# A minibinder against a Streptomyces YcxB family protein

The starting design is a 92-residue minibinder that lays its second and third helices against a YcxB family protein from an unclassified Streptomyces, while its terminal strand pairs with a target strand. All structures and outcomes here come from computation rather than measurement.

Target sequence: MQRLVAWQGEYRTVVSPVGITTSSDHSTLIQKWSVLQGYRETRGHFVLLSRDPNIMCLEVLPKQGLSTADDVDRLRALLDRHSNRV

Starting design: SEEEERREILKKFKKLIDEGRVKEEELENKTIEELKKLYSKILGEAYFEEVREALEEYFKEYSKGKGKVDEKQIKKLLAAHLGYGAEIIINN

Predicted complex (target, then binder):
Amino acid sequence: MQRLVAWQGEYRTVVSPVGITTSSDHSTLIQKWSVLQGYRETRGHFVLLSRDPNIMCLEVLPKQGLSTADDVDRLRALLDRHSNRV
Amino acid sequence: SEEEERREILKKFKKLIDEGRVKEEELENKTIEELKKLYSKILGEAYFEEVREALEEYFKEYSKGKGKVDEKQIKKLLAAHLGYGAEIIINN
Repeated sequence: MQRLVAWQGEYRTVVSPVGITTSSDHSTLIQKWSVLQGYRETRGHFVLLSRDPNIMCLEVLPKQGLSTADDVDRLRALLDRHSNRV
Repeated sequence: SEEEERREILKKFKKLIDEGRVKEEELENKTIEELKKLYSKILGEAYFEEVREALEEYFKEYSKGKGKVDEKQIKKLLAAHLGYGAEIIINN
């Protein structure tokens, strides 16, 4: 996976009804909601957890990466709609 | 331009300097690429413990100890998201 190597330019994550799409200058990865066990929220992050116990986590989404404070609430709502708080 | 880009990344450092996470002199004589890497490193270190604890608690509670925390992977994930220009978009 490209995100397991050195930083590779602009890194963009789109969270939508289809799942989580992460992209860089060199690759795109689409992870459907069905691969998530759920998410855990910290003070500064949403940590997206895999149904596969051999995978540490699918993604870490820092709240600082969102454009507005309302976007944090929107992301939490989308995660609650499509997955589980664990 | 490079001068505008340099100015914009230095603005991002102002909050970190005010919070004592980096000294202004540490930013001198660095290229734009060095500044971007330093910014990502400082933010990654500031959030690393929070994420590590969350994963350790999760694996204790929900995976019966089968998951493992890989600190290098946490640092890579944070650096990718906390780098200059990284963004998260919500499409409903």

Every mutation is in the binder and is made on the template, the best design so far.

## The helices and their surroundings

Q: Gln73 rests against target Met56, which Asp70 only grazes. Does the variant with aspartate 70 to alanine and glutamine 73 to glutamate lose affinity?

A: Yes, predicted affinity is lost. Both new residues and binder Val69 contact target Met56, but binder His81 loses its hydrogen bond to the target's Val60 backbone, which may contribute.

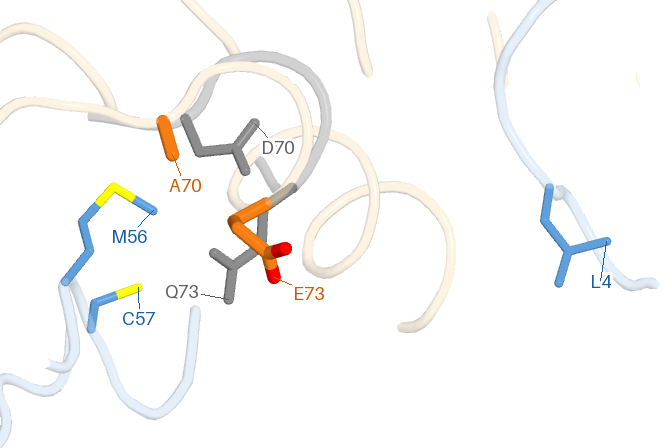
Glutamine 73 to glutamate and aspartate 70 to alanine, old side chains gray and new orange, with target Leu4, Met56 and Cys57 in blue. These views use one predicted model apiece and draw its polar contacts as dashes; only those that persist from model to model count as bonds in the text.

Q: Tyr47 lies against target His45 and hydrogen-bonds to target Gln64. After tyrosine 47 to tryptophan, does the design bind more or less avidly?

A: More avidly, the prediction suggests, and this becomes the template. Trp47 covers target His45, Pro62 and Gln64, so a broader ring probably suits this patch. Binder Leu78 also reaches target Val60, although binder His81 loses its hydrogen bond to target Glu59.

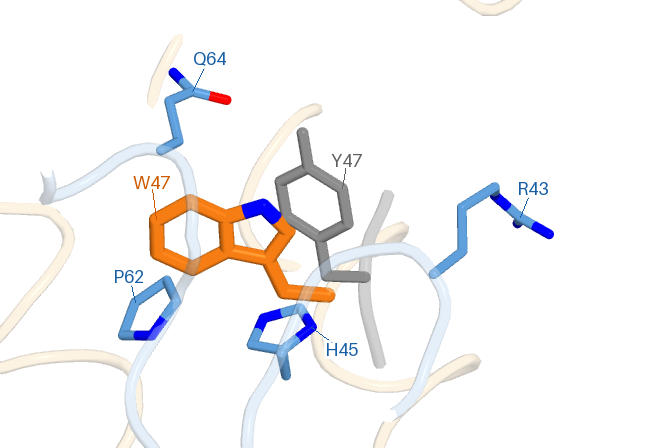
Tyrosine 47 to tryptophan, with target His45, Pro62 and Gln64.

Q: Glu45 has no stable target contact, and Ala79 brushes target Leu4 and Ala6. Good or bad for binding: glutamate 45 to valine with alanine 79 to leucine?

A: Very bad, as modelled. Neither new residue makes a firm contact, and the binder loses contacts with target Cys57, Val60 and Arg74 elsewhere. Nothing at the mutated sites explains so large a drop.

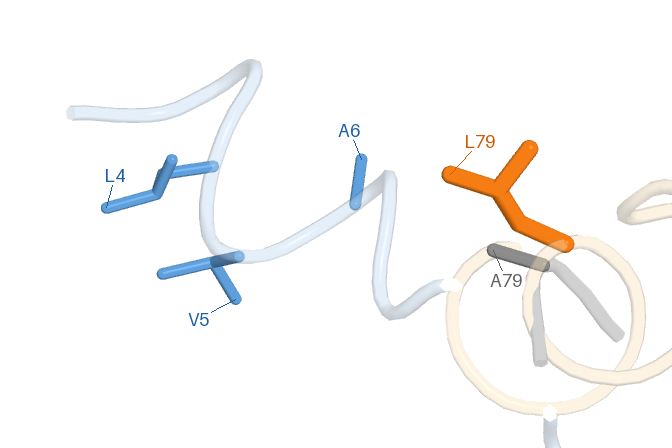
Alanine 79 to leucine, with target Leu4, Val5 and Ala6.

Q: Trp47 covers target His45, Pro62 and Gln64; Ile88 nestles among target Leu61, Pro62, Gly65 and Leu66. Will tryptophan 47 to serine and isoleucine 88 to leucine let the binder engage more strongly?

A: No, it is predicted to engage less strongly. Ser47 offers only a hydrogen bond to target His45. Leu88 reaches target Thr13 but gives up target Pro62 and a backbone hydrogen bond to target Gly65. Poorer fit at either site could be responsible.

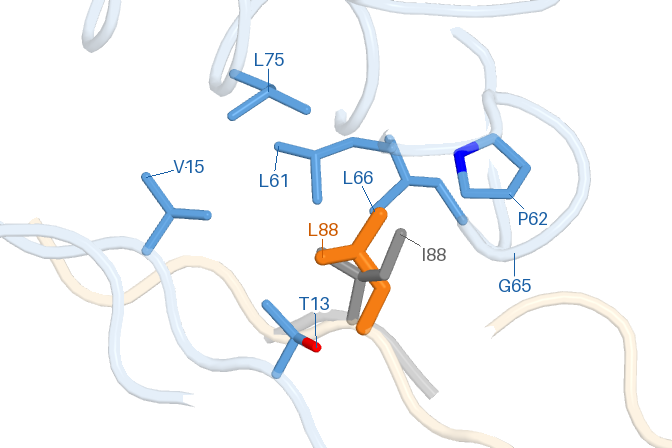
Isoleucine 88 to leucine, with target Thr13, Leu61, Pro62, Gly65 and Leu66.

Q: Glu50 hydrogen-bonds along the target's Thr42–His45 turn, and Tyr62 touches target Val86. How does predicted affinity change with glutamate 50 to glutamine and tyrosine 62 to tryptophan?

A: It falls sharply. Gln50 merely leans on target His45, and Trp62 finds no lasting partner. A carboxylate probably suits the turn's hydrogen-bond donors better than a neutral amide does, though both mutations may contribute.

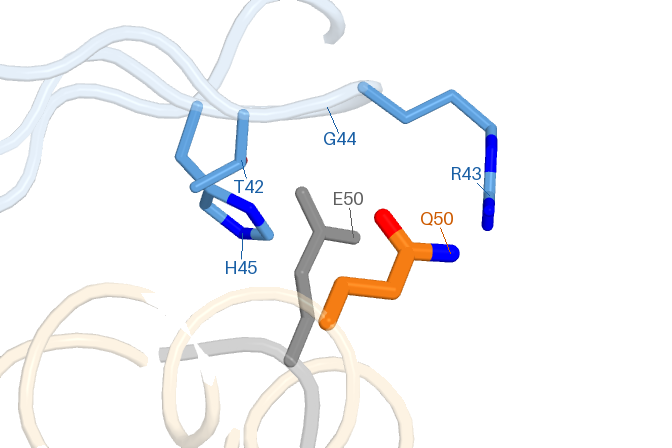
Glutamate 50 to glutamine, with target Thr42 through His45.

Q: Neither Lys37 nor Ser40, in binder helix 2, consistently touches the target. Does the variant with lysine 37 to glutamate and serine 40 to isoleucine lose affinity?

A: No, it gains predicted affinity, and both mutations enter the template. Ile40 meets target Leu4, while Glu37 remains unengaged. The hydrophobic contact is a plausible cause, but neither mutation is tried alone.

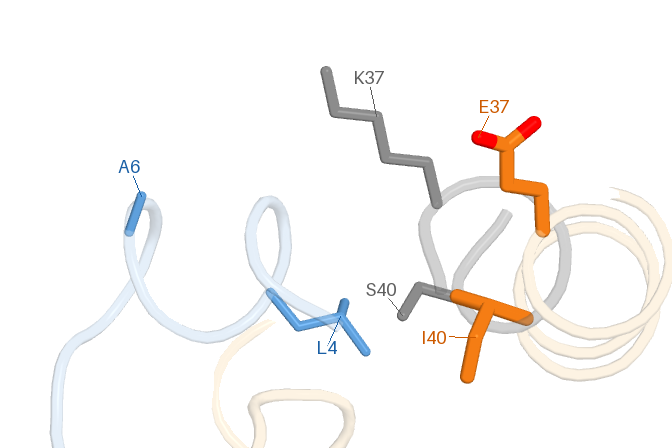
Serine 40 to isoleucine and lysine 37 to glutamate, with target Leu4 and Ala6.

## The target's sheet and adjoining turn

Q: Leu55 contacts target Val47, Met56 and Cys57; His81 sits against target Tyr11 and Pro62 and hydrogen-bonds to the target's Val60 backbone. After leucine 55 to alanine and histidine 81 to asparagine, is binding more or less avid?

A: Far less avid, by prediction. Asn81 keeps those contacts and adds a hydrogen bond to target Glu59, whereas Ala55 only skims target Leu49. Lost hydrophobic packing seems the likelier cause.

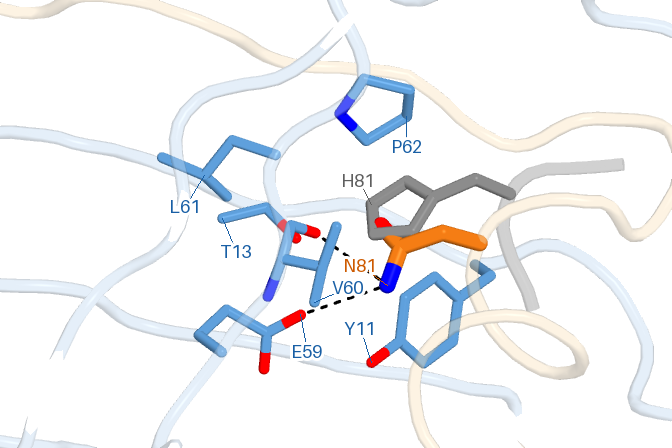
Histidine 81 to asparagine, with target Tyr11, Glu59, Val60 and Pro62.

Q: Glu50 holds the target's turn, and His81 contacts target Tyr11, Val60 and Pro62. Good or bad for binding: glutamate 50 to histidine with histidine 81 to tyrosine?

A: Very bad for predicted binding. The binder cannot be placed reliably, so its new contacts are unknown. Losing the carboxylate or introducing bulkier rings could each disturb the fit.

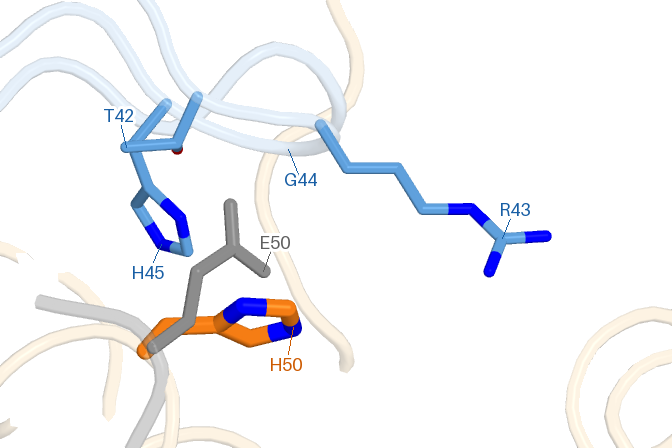
Glutamate 50 to histidine, laid onto the template's pose, with target Thr42 through His45.

Q: Glu50 bonds to the target's turn, while Leu77 lightly brushes target Met56 through Val60. Will glutamate 50 to glutamine and leucine 77 to proline strengthen engagement?

A: No, it is expected to be much weaker, and no dependable binding arrangement emerges. Proline lacks a backbone amide hydrogen and may distort helix 3, compounding the loss of the carboxylate.

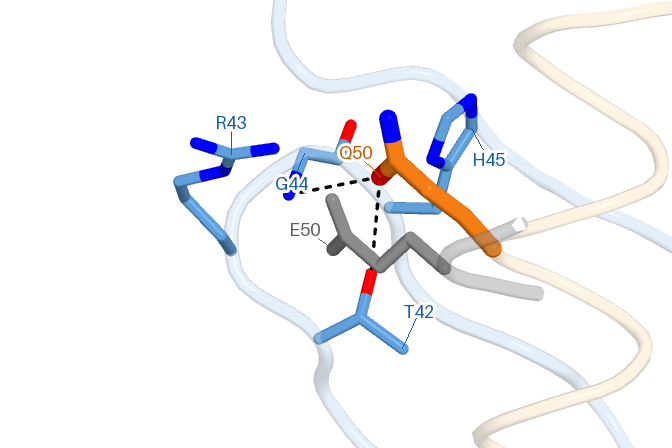
Glutamate 50 to glutamine, with target Thr42, Arg43, Gly44 and His45.

Q: Leu43 touches target Gln64, and Ile88 fits among target Leu61, Pro62, Gly65 and Leu66. What happens to predicted affinity with leucine 43 to histidine and isoleucine 88 to threonine?

A: It falls steeply. His43 scarcely reaches target Gln64. Thr88 keeps the backbone bond to target Gly65 but packs only against target Leu66. Both sites trade a hydrophobic side chain for a more polar one, probably burying less nonpolar surface.

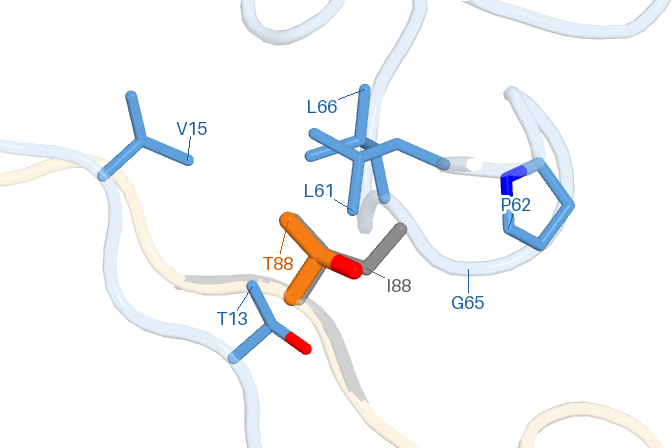
Isoleucine 88 to threonine, with target Leu61, Pro62, Gly65 and Leu66.

Q: Trp47 contacts target His45 and Gln64, His81 contacts target Tyr11 and Val60, and both touch target Pro62. Does the variant with tryptophan 47 to glutamine and histidine 81 to leucine lose affinity?

A: Yes, much predicted affinity is lost, and the binder's placement becomes uncertain. Removing both rings from around target Pro62 may be the reason.

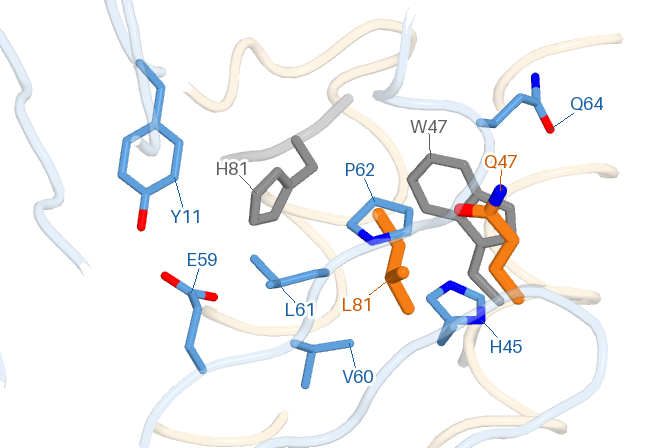
Histidine 81 to leucine and tryptophan 47 to glutamine, laid onto the template's pose, with target Tyr11, His45, Pro62 and Gln64.

## The binder's loops, strand and second helix

Q: Lys68 grazes target Met56, and Ile90 lies against target Leu66, Asp71, Arg74 and Leu75. After lysine 68 to proline and isoleucine 90 to methionine, does the design bind more or less avidly?

A: Less avidly, as computed. Pro68 has no persistent contact, Met90 exchanges target Leu66 for target Leu78, and binder Glu87 stops packing against target Arg12. These shifts do not clearly explain the loss.

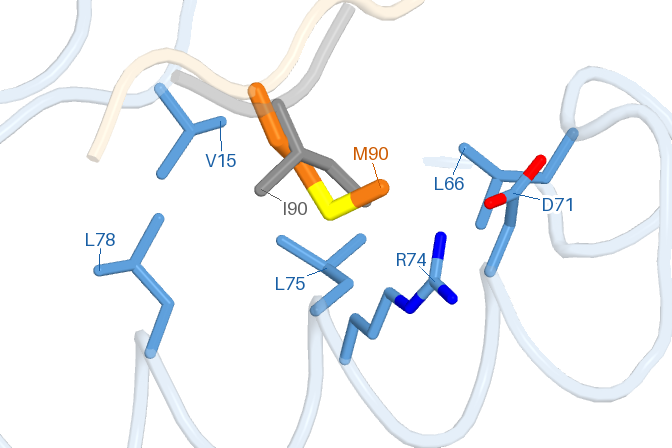
Isoleucine 90 to methionine, with target Leu66, Asp71, Arg74, Leu75 and Leu78.

Q: Tyr39 hydrogen-bonds to target Gln64, and Glu50 to the target's turn. Good or bad for binding: tyrosine 39 to asparagine with glutamate 50 to threonine?

A: Very bad, in the prediction. Asn39 loses touch with the target, and Thr50 only rests on target Thr42. Both are probably too short to make the former hydrogen bonds.

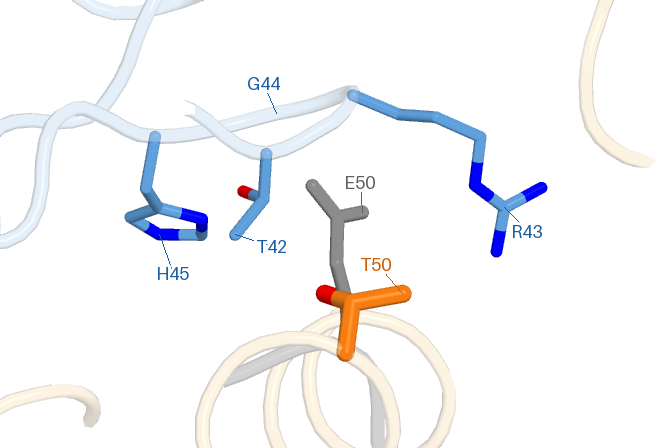
Glutamate 50 to threonine, with target Thr42 through His45.

Q: Gly67, in a binder loop, has no regular target partner, and Ile74 presses on target Met56. Will glycine 67 to lysine and isoleucine 74 to leucine let the binder engage more strongly?

A: Yes, more strongly as modelled, and both join the template. Lys67 lies against target Pro53 and hydrogen-bonds to the backbone of target Pro53 and Ile55. Leu74 only brushes target Met56 and Val60, so lysine's reach to the loop's carbonyls is the likelier, though unisolated, cause.

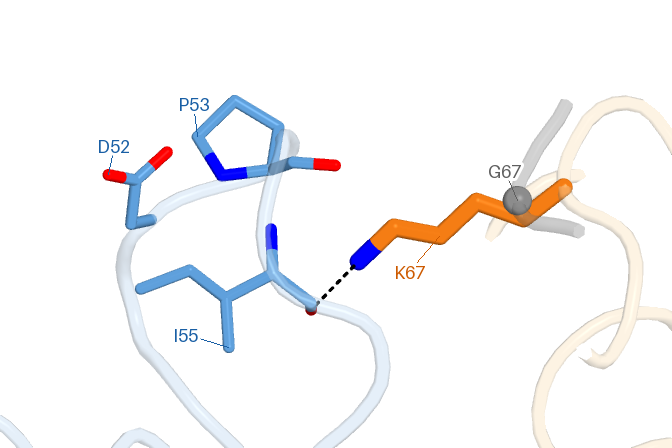
Glycine 67 to lysine, with target Asp52, Pro53 and Ile55.

Q: Ala86 skims target Arg3, Gly9 and Tyr11; Ile90 contacts target Leu66, Arg74 and Leu75. How does predicted affinity respond to alanine 86 to serine and isoleucine 90 to valine?

A: It holds steady, and the template stays. Ser86 grazes target Tyr11. Val90 retains target Arg74 and Leu75, including a backbone hydrogen bond to the arginine, suggesting that this position can spare its contact with target Leu66.

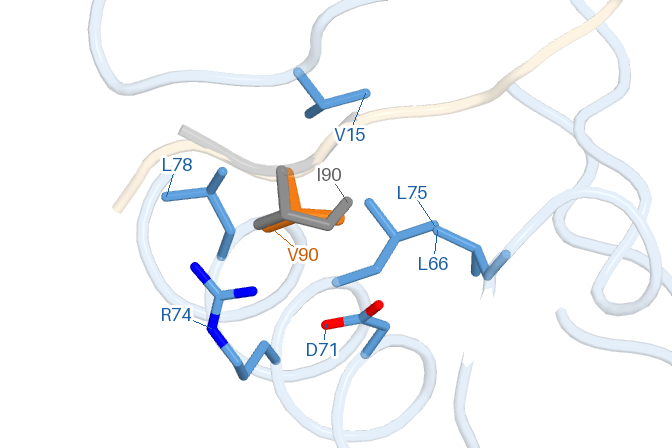
Isoleucine 90 to valine, with target Leu66, Arg74 and Leu75.

Q: Ala86 makes only glancing contact with target Arg3, Gly9 and Tyr11. Does alanine 86 to serine alone cost affinity?

A: No, predicted affinity is preserved, and the template is unchanged. Binder Gly85 gains a backbone hydrogen bond with target Tyr11, but the serine hardly touches that residue, which probably explains its small effect.

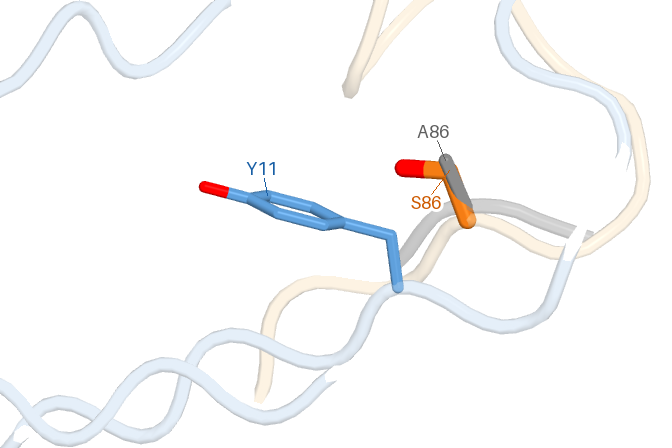
Alanine 86 to serine, with target Tyr11.

Q: Glu50 hydrogen-bonds to target Thr42 and His45 and the backbone of target Arg43 and Gly44. After glutamate 50 to lysine, is binding more or less avid?

A: Far less avid, the prediction indicates, with no reliable placement of the binder. This lone mutation replaces a negative hydrogen-bond acceptor with a positive donor, which probably cannot satisfy the turn.

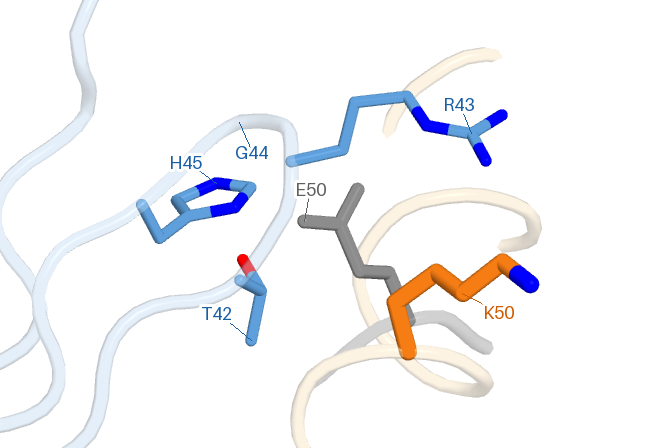
Glutamate 50 to lysine, with target Thr42 through His45.

## The whole interface

The best design carries lysine 37 to glutamate, serine 40 to isoleucine, tyrosine 47 to tryptophan, glycine 67 to lysine and isoleucine 74 to leucine. Its interface is confidently modelled, and its predicted binding is far better than the starting design's.

Final design: SEEEERREILKKFKKLIDEGRVKEEELENKTIEELKELYIKILGEAWFEEVREALEEYFKEYSKGKKKVDEKQLKKLLAAHLGYGAEIIINN

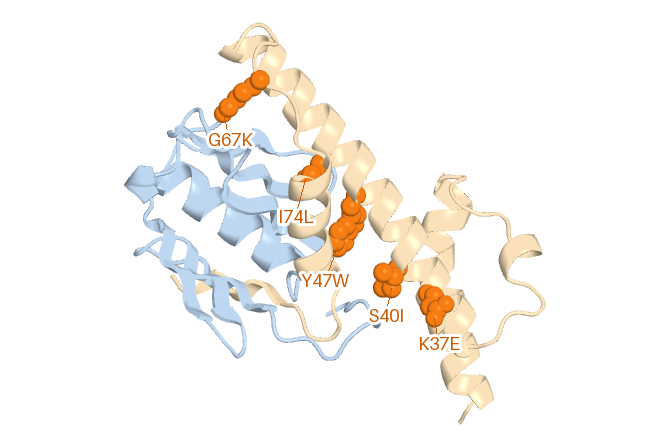
The final complex, target pale blue and binder pale orange, with side chains that differ from the start as orange spheres.

The predictions favor glutamate at binder position 50, facing the target's Thr42–His45 turn; every design replacing it fares far worse. They also favor a broad aromatic ring at 47, over target His45, Pro62 and Gln64.

Paired mutations suggest, less certainly, leucine at 55 for the hydrophobic patch around target Val47, isoleucine at 88 beside target Leu61 and Pro62, and a long hydrogen-bond donor at 67. A hydrophobic residue at 40 may help, although its contact with target Leu4 is not prominent in the final complex. Binder His81 remains against target Tyr11 and Pro62, and binder residues 87, 89 and 91 pair their backbone with the target's Tyr11–Val15 strand. Position 90 accepts isoleucine or valine, and 86 alanine or serine.

The predictions discourage neutralizing or reversing the charge at 50, putting smaller or more polar residues at 47, 55 or 88, and probably placing proline within helix 3.